Substitutions in a nanobody against a Chryseobacterium DUF5640 protein

The target is a DUF5640 domain-containing protein from Chryseobacterium, possibly one domain of it. Every structure and outcome here is a computed prediction, with no affinity measurement behind it. Residues are numbered sequentially along each chain, not by an antibody scheme.

Target sequence: MKKLIFTLSLVVLPLFSCSSSDNDEQTTNPTTVNNKINPPAWIIGKWTSYLGDTAYQSYTFSNGDIVMSMGGYSQSYKYIADNGGYSQTSSDTEFTFILANGGVSQIFKFKKVTATKLNFDNGNSITEFIKE

Starting nanobody: QVQLVESGGGLVQAGGSLRLSCAASRSNIRFLHMGWYRQAPGKQRELVADIFIDGKALYADSVKGRFTIARDNAKNTAYLQMNSLKPEDTAVYYCNAMDLERLYLDLWGQGTQVTVSS

A model of the two together, with the target as the first chain:
């Protein structure tokens, strides 16, 4: 009998454990509401993976949102983040975030390869993304 | 809770055919984006074929014209028909599903071995 397949990488998340402080907003400005989704500057923009010549999946990183697009569909992660289901860590070369909802979580790891190339590791495959 | 179970792998001579099946349980595949990946020894897992909810299919260049992905919502199963197999197609094949309505849930099967002898 085959096993339940979704890879539950249950990470006991370090609450606000940030090993990279370069892109963390400090709370020293009381009039500024920090967005939970705060990707590092090097990943801001749209990045696309390809199957042959055909665009397959895209991630668009902005201050306050991450949008995944695929086959005419889009998913914004802002709603999950607004409801407490998001955490991230970042450095000059890596950006990791975790989405959690309904007792299920998934880790998203992006590693900078060049200024225009990323590797996305979703725990089961590594996929190259190209900056648009 | 959703389970993906692959079947249909095996040993086949070059030029032969296999049909892989991915049965879903505890979910209705009509709401899932489904695909097949493969991982050869010592290599990264790579996307082979994909089928969207609307039935649009995409293929890696290495398999175009030889492989066909299909879905059968009534049987809650996705298929990968692999024709004109080459030794280079030898790999563990994994079914993958993504629930586009739940934003992020990415599901994987345990894999099924395909070995193509020359």

The starting design sits mostly against the target's strands. Its CDR1 and CDR2, with framework L47, cover target L51, T54, Y56, M70 and G71. CDR3 runs from target M70 past Y73, Q75 and helical Y77 and I80 to V104 and Q106, while framework R45 and W108 meet target N124. Each candidate carries one substitution and is compared with the reference, the best design so far.

1. Y104R, in CDR3, is predicted to be deleterious. The tyrosine lies against target Y77, I80 and L99, whereas arginine keeps only Y77. A flexible, charged side chain is probably a poor replacement for a ring on this hydrophobic patch.

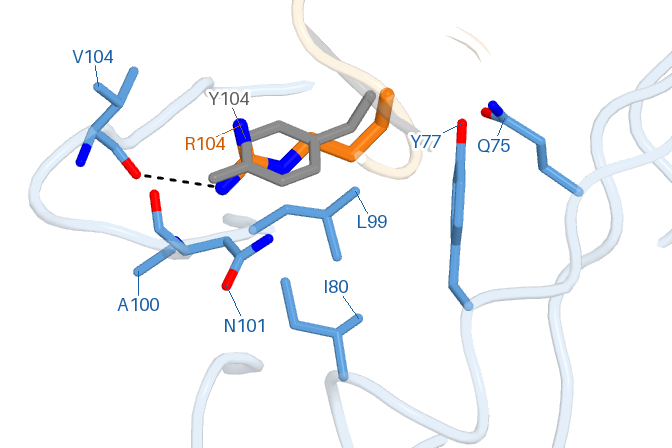
Y104R near target Y77, I80 and L99, with the old side chain gray, the new one orange and target residues blue. Here and below, any dashes link polar atoms that lie close in one sampled model; the text follows the consensus of the predictions, so the two can differ.

2. L103Y, also in CDR3, leaves predicted affinity about level. Leucine rests against target Q75 and hydrogen-bonds to it through the backbone. Tyrosine only grazes target Q75 and Y77, and the pose shifts, so the original contacts appear dispensable.

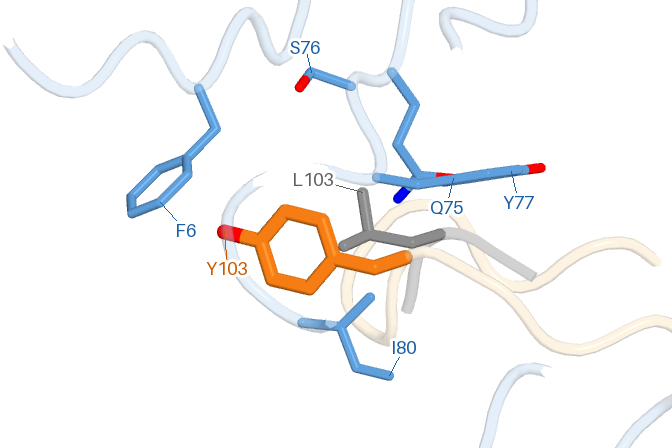
L103Y with target Q75, S76, Y77 and I80.

3. With L103R, the modelled interaction gets weaker. Arginine still touches target Q75 but loses the backbone hydrogen bond, and binder M98 moves from target M70 to M68. Tyrosine loses that bond without penalty, so the charge or the rearrangement is a likelier cause. The starting design remains the reference.

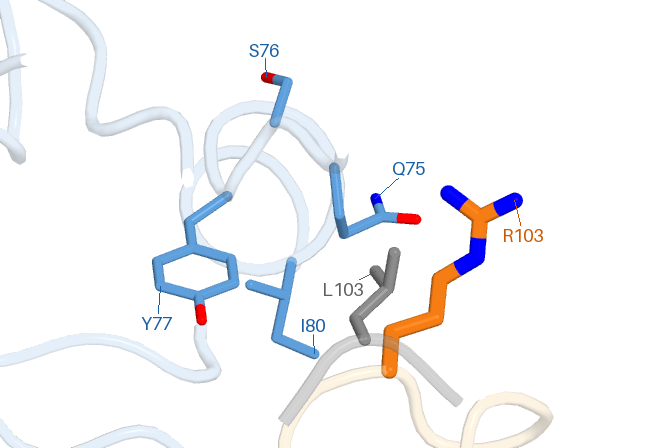
L103R with target Q75, Y77 and I80.

4. D50V, in CDR2, is predicted to stabilize the complex. Aspartate touches and hydrogen-bonds to target Y56, and valine keeps only the packing. Burying a carboxylate costs favorable interactions with water, plausibly more than this bond repays, whereas valine suits an aromatic neighbor. This candidate becomes the reference.

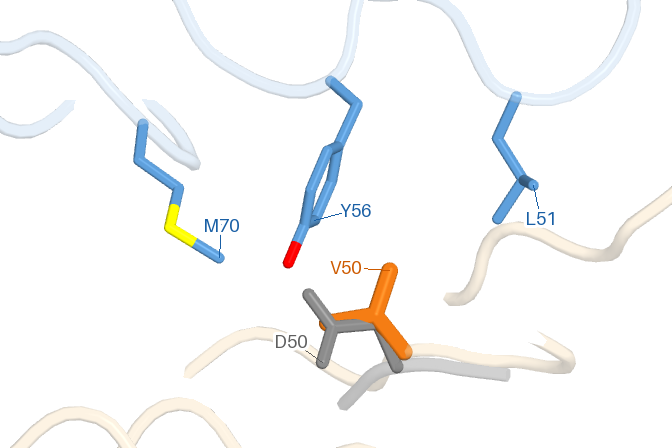
D50V with target L51, Y56 and M70.

5. F52Y, in CDR2, is predicted to be neutral. Both rings lie against target Y56, M70 and G71, and tyrosine adds a hydrogen bond to the backbone of Y56. That bond may merely replace one the hydroxyl would make with water. Phenylalanine stays.

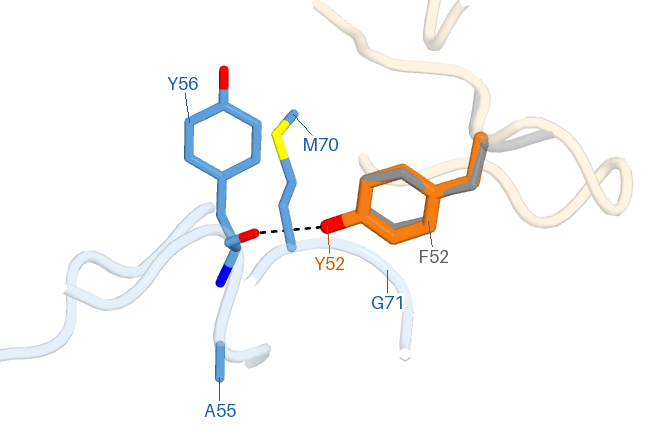
F52Y with target Y56, M70 and G71.

6. L103S makes the nanobody about as likely to bind, by the model. In the current reference, leucine contacts target Q75, I80 and N101, while serine only brushes M68, Q75 and Y77. Binder Y104 picks up target I80, which may offset the loss.

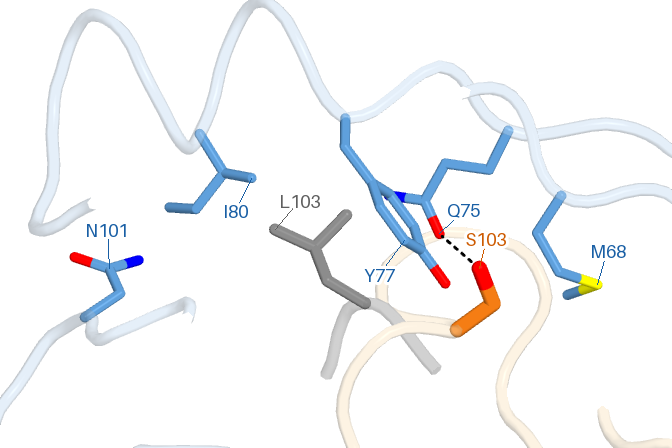
L103S with target M68, Q75, Y77, I80 and N101.

7. For D106Y, in CDR3, predicted affinity hardly moves. Aspartate hydrogen-bonds to target N122. Tyrosine instead bonds to target Q57 and Y59 and nestles against Q106, F108 and F120. The contacts do not explain why this richer interface brings no gain, and aspartate is kept.

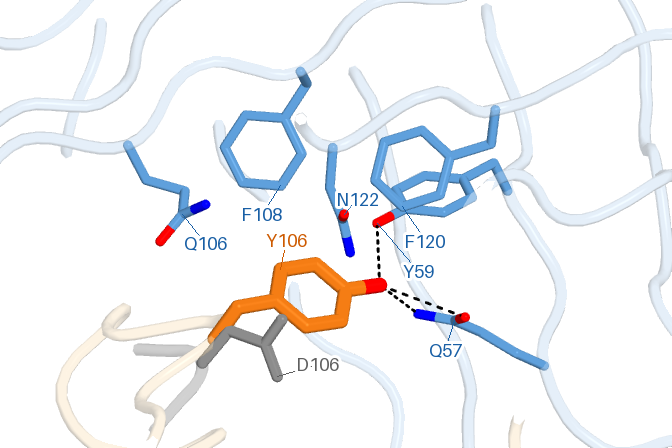
D106Y with target Q57, Y59, Q106, F108, F120 and N122.

8. Y104K is predicted to destabilize the complex. The tyrosine now sits against target M68 and Q75, and lysine scarcely reaches Q75. As with arginine, exchanging the ring for a positively charged chain seems to sacrifice useful packing.

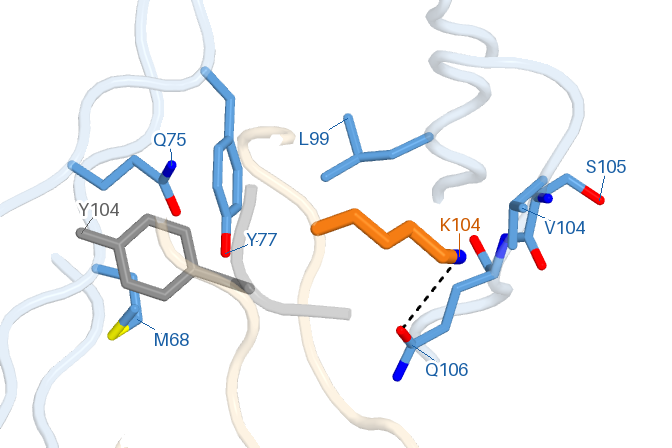
Y104K with target M68, Q75 and Y77.

9. Y59H, in the binder's CDR2, leaves the modelled interaction essentially unchanged. Tyrosine and histidine both only skim target L51, so there is probably little to gain or lose.

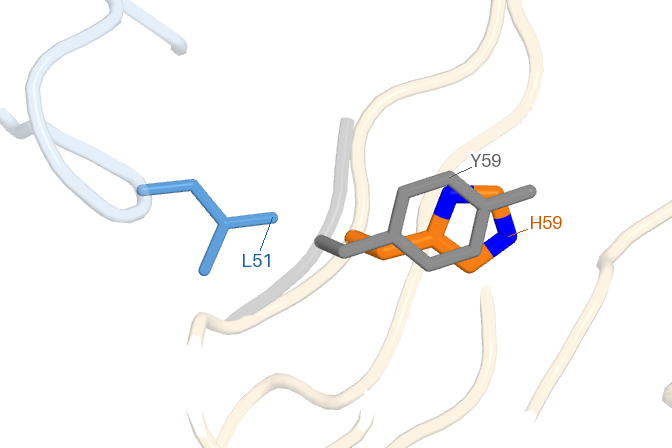
Binder substitution Y59H beside target L51.

10. The CDR1 substitution H33T is predicted to be neutral. Histidine leans on target M70 and hydrogen-bonds to its backbone, while threonine has no lasting target contact. Elsewhere, binder E101 gains a backbone hydrogen bond to target Q75, binder D61 nears the like-charged target D53, and binder L103 leaves target I80. These changes may balance out, and histidine stays.

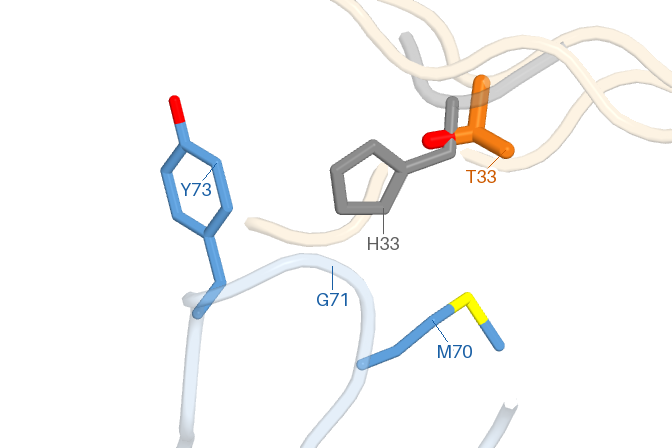
H33T with target M70, G71 and Y73.

11. With L58F, in CDR2, predicted affinity falls sharply. Leucine contacts target T54 and Y56, but phenylalanine holds only T54. Both side chains are hydrophobic, so the likely problem is shape: a broad, rigid ring may not fit where leucine does.

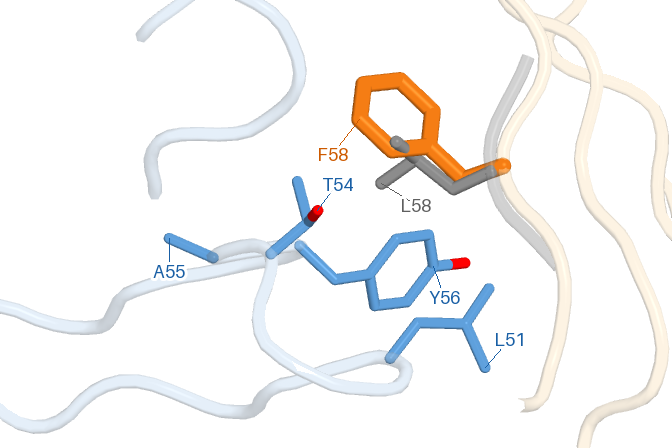
L58F with target L51, T54 and Y56.

12. Y59R in the binder has no appreciable effect on predicted affinity. Like tyrosine, arginine makes only glancing contact with target L51. Tolerance of a charge supports the view that this position is peripheral.

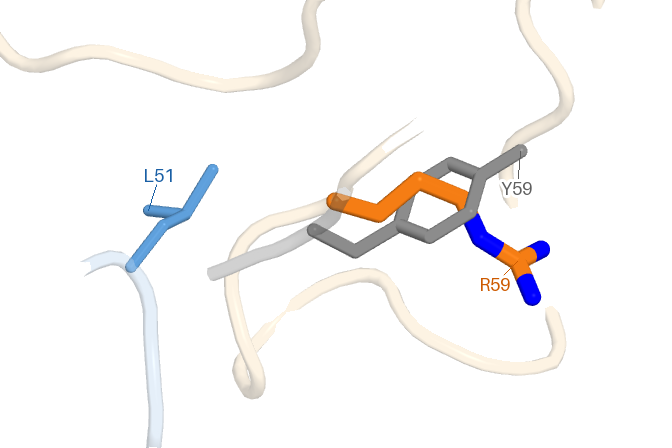
Binder substitution Y59R beside target L51.

13. L58I leaves the nanobody neither more nor less likely to bind, by the model. Isoleucine keeps target T54 and Y56 and adds L51, which binder A60 also reaches. An aliphatic residue of the same size apparently fits equally well. Leucine is retained.

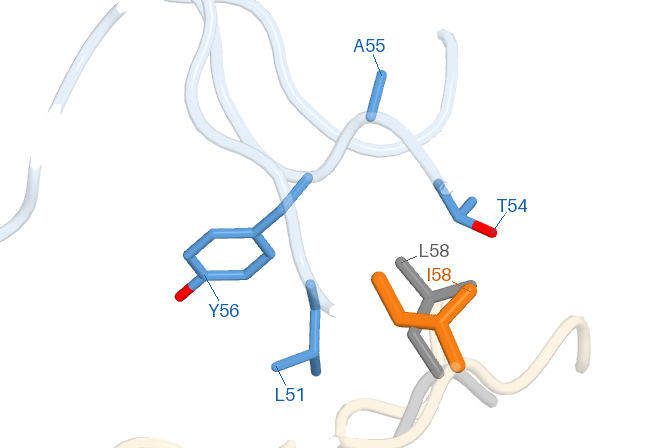
L58I with target L51, T54 and Y56.

14. L58Y makes the modelled interaction much weaker. Like phenylalanine, tyrosine keeps target T54 and loses Y56, and a new hydrogen bond from binder R45 to the backbone of target N124 does not rescue it. The agreement between the aromatics suggests a limit on bulk.

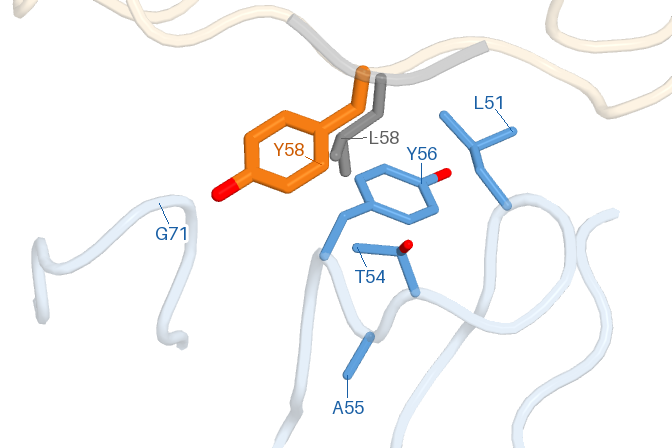
L58Y with target L51, T54 and Y56.

15. L100W, in CDR3, is predicted to make little difference. Tryptophan preserves leucine's contact with target Y73, adds target M1 and forms a backbone hydrogen bond to Q75. M1 is at the chain's end and may be too mobile to offer much. The D50V design remains the reference.

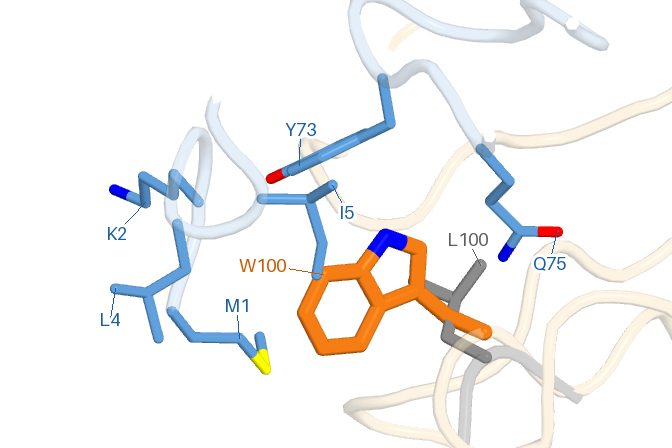
L100W with target M1, Y73 and Q75.

16. With L100M, predicted affinity rises. Leucine touches only target Y73, while methionine also reaches M68 and Q75 and makes a backbone hydrogen bond to Q75. Binder D99 gains a backbone bond to Q75 too, and binder L103 loses target I80. Since tryptophan also bonds to Q75 without benefit, the gain may come from methionine's flexible chain fitting toward M68. This candidate, carrying D50V and L100M, becomes the reference.

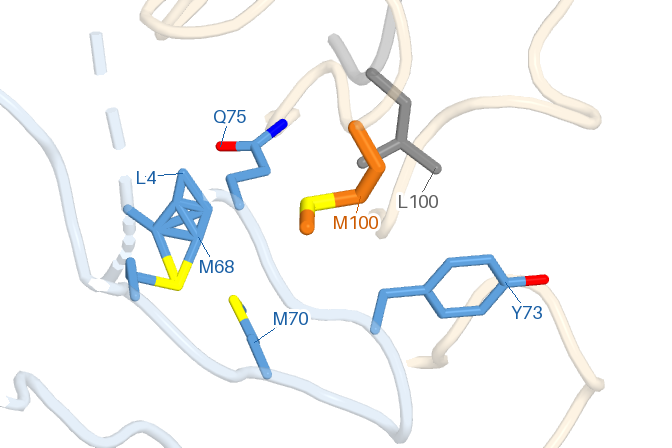
L100M with target M68, M70, Y73 and Q75.

17. F52Q is predicted to be strongly deleterious. Phenylalanine covers target Y56, M70 and G71, which glutamine only grazes. The hydrogen bonds from binder H33 to target M70 and binder D99 to target Q75 disappear, although binder L103 regains target I80. Given that tyrosine is tolerated, the ring probably anchors this part of the interface.

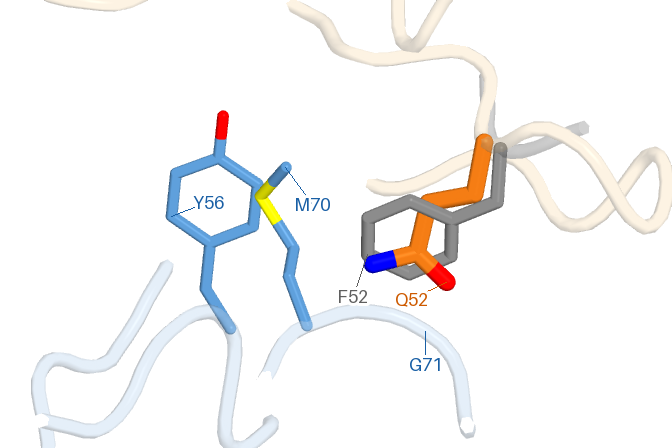
F52Q with target Y56, M70 and G71.

18. L103T makes the nanobody more likely to bind, by the model. Leucine by now only brushes target Q75 and S76. Threonine settles against target G102 and V104 and makes a backbone hydrogen bond to N101. Binder R102 also gains a backbone bond to target N101, and binder Y104 gains one to target Y77 along with packing against Q75. In exchange, binder D99 loses its bond to target Q75, and binder M100 its packing there. Serine brings no such benefit, so threonine's branched shape may help reseat the loop. This candidate becomes the reference.

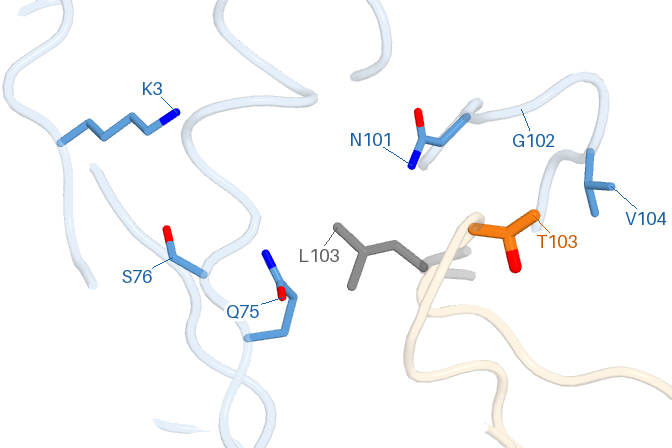
L103T with target Q75, S76, N101, G102 and V104.

The best design overall carries D50V, L100M and L103T. It is predicted to be far more likely to bind than the starting nanobody, and its interface is modelled with confidence.

Final nanobody: QVQLVESGGGLVQAGGSLRLSCAASRSNIRFLHMGWYRQAPGKQRELVAVIFIDGKALYADSVKGRFTIARDNAKNTAYLQMNSLKPEDTAVYYCNAMDMERTYLDLWGQGTQVTVSS

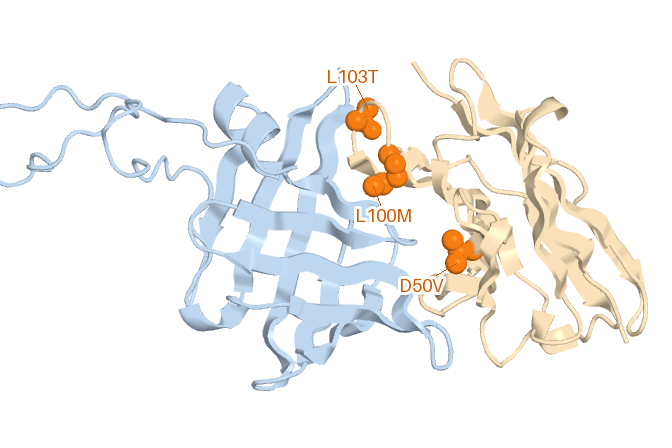
The final complex, with the target pale blue, the binder pale orange and the side chains that differ from the start as orange spheres.

Around target Y56 and M70, the predictions favor hydrophobic side chains of the right shape: valine over aspartate at binder position 50, an aromatic ring at 52, and leucine or isoleucine at 58, beside target L51 and T54. The largest predicted losses come from glutamine at 52 and aromatics at 58.

In CDR3, they favor flexible methionine at binder position 100, against target M68 and Y73, and compact threonine at 103, by the target's N101 to V104 stretch. Tyrosine is preferred at binder 104, near target Q75 and Y77. Arginine at 103 and either arginine or lysine at 104 are predicted to be deleterious.

Binder positions 33, 59 and 106 tolerate the substitutions tried. Binder Y37, R45, L47, M98, L105 and W108 also line the final interface, but their preferences are untested. Throughout, the predictions seem to reward a side chain's fit more reliably than added bulk or an extra hydrogen bond.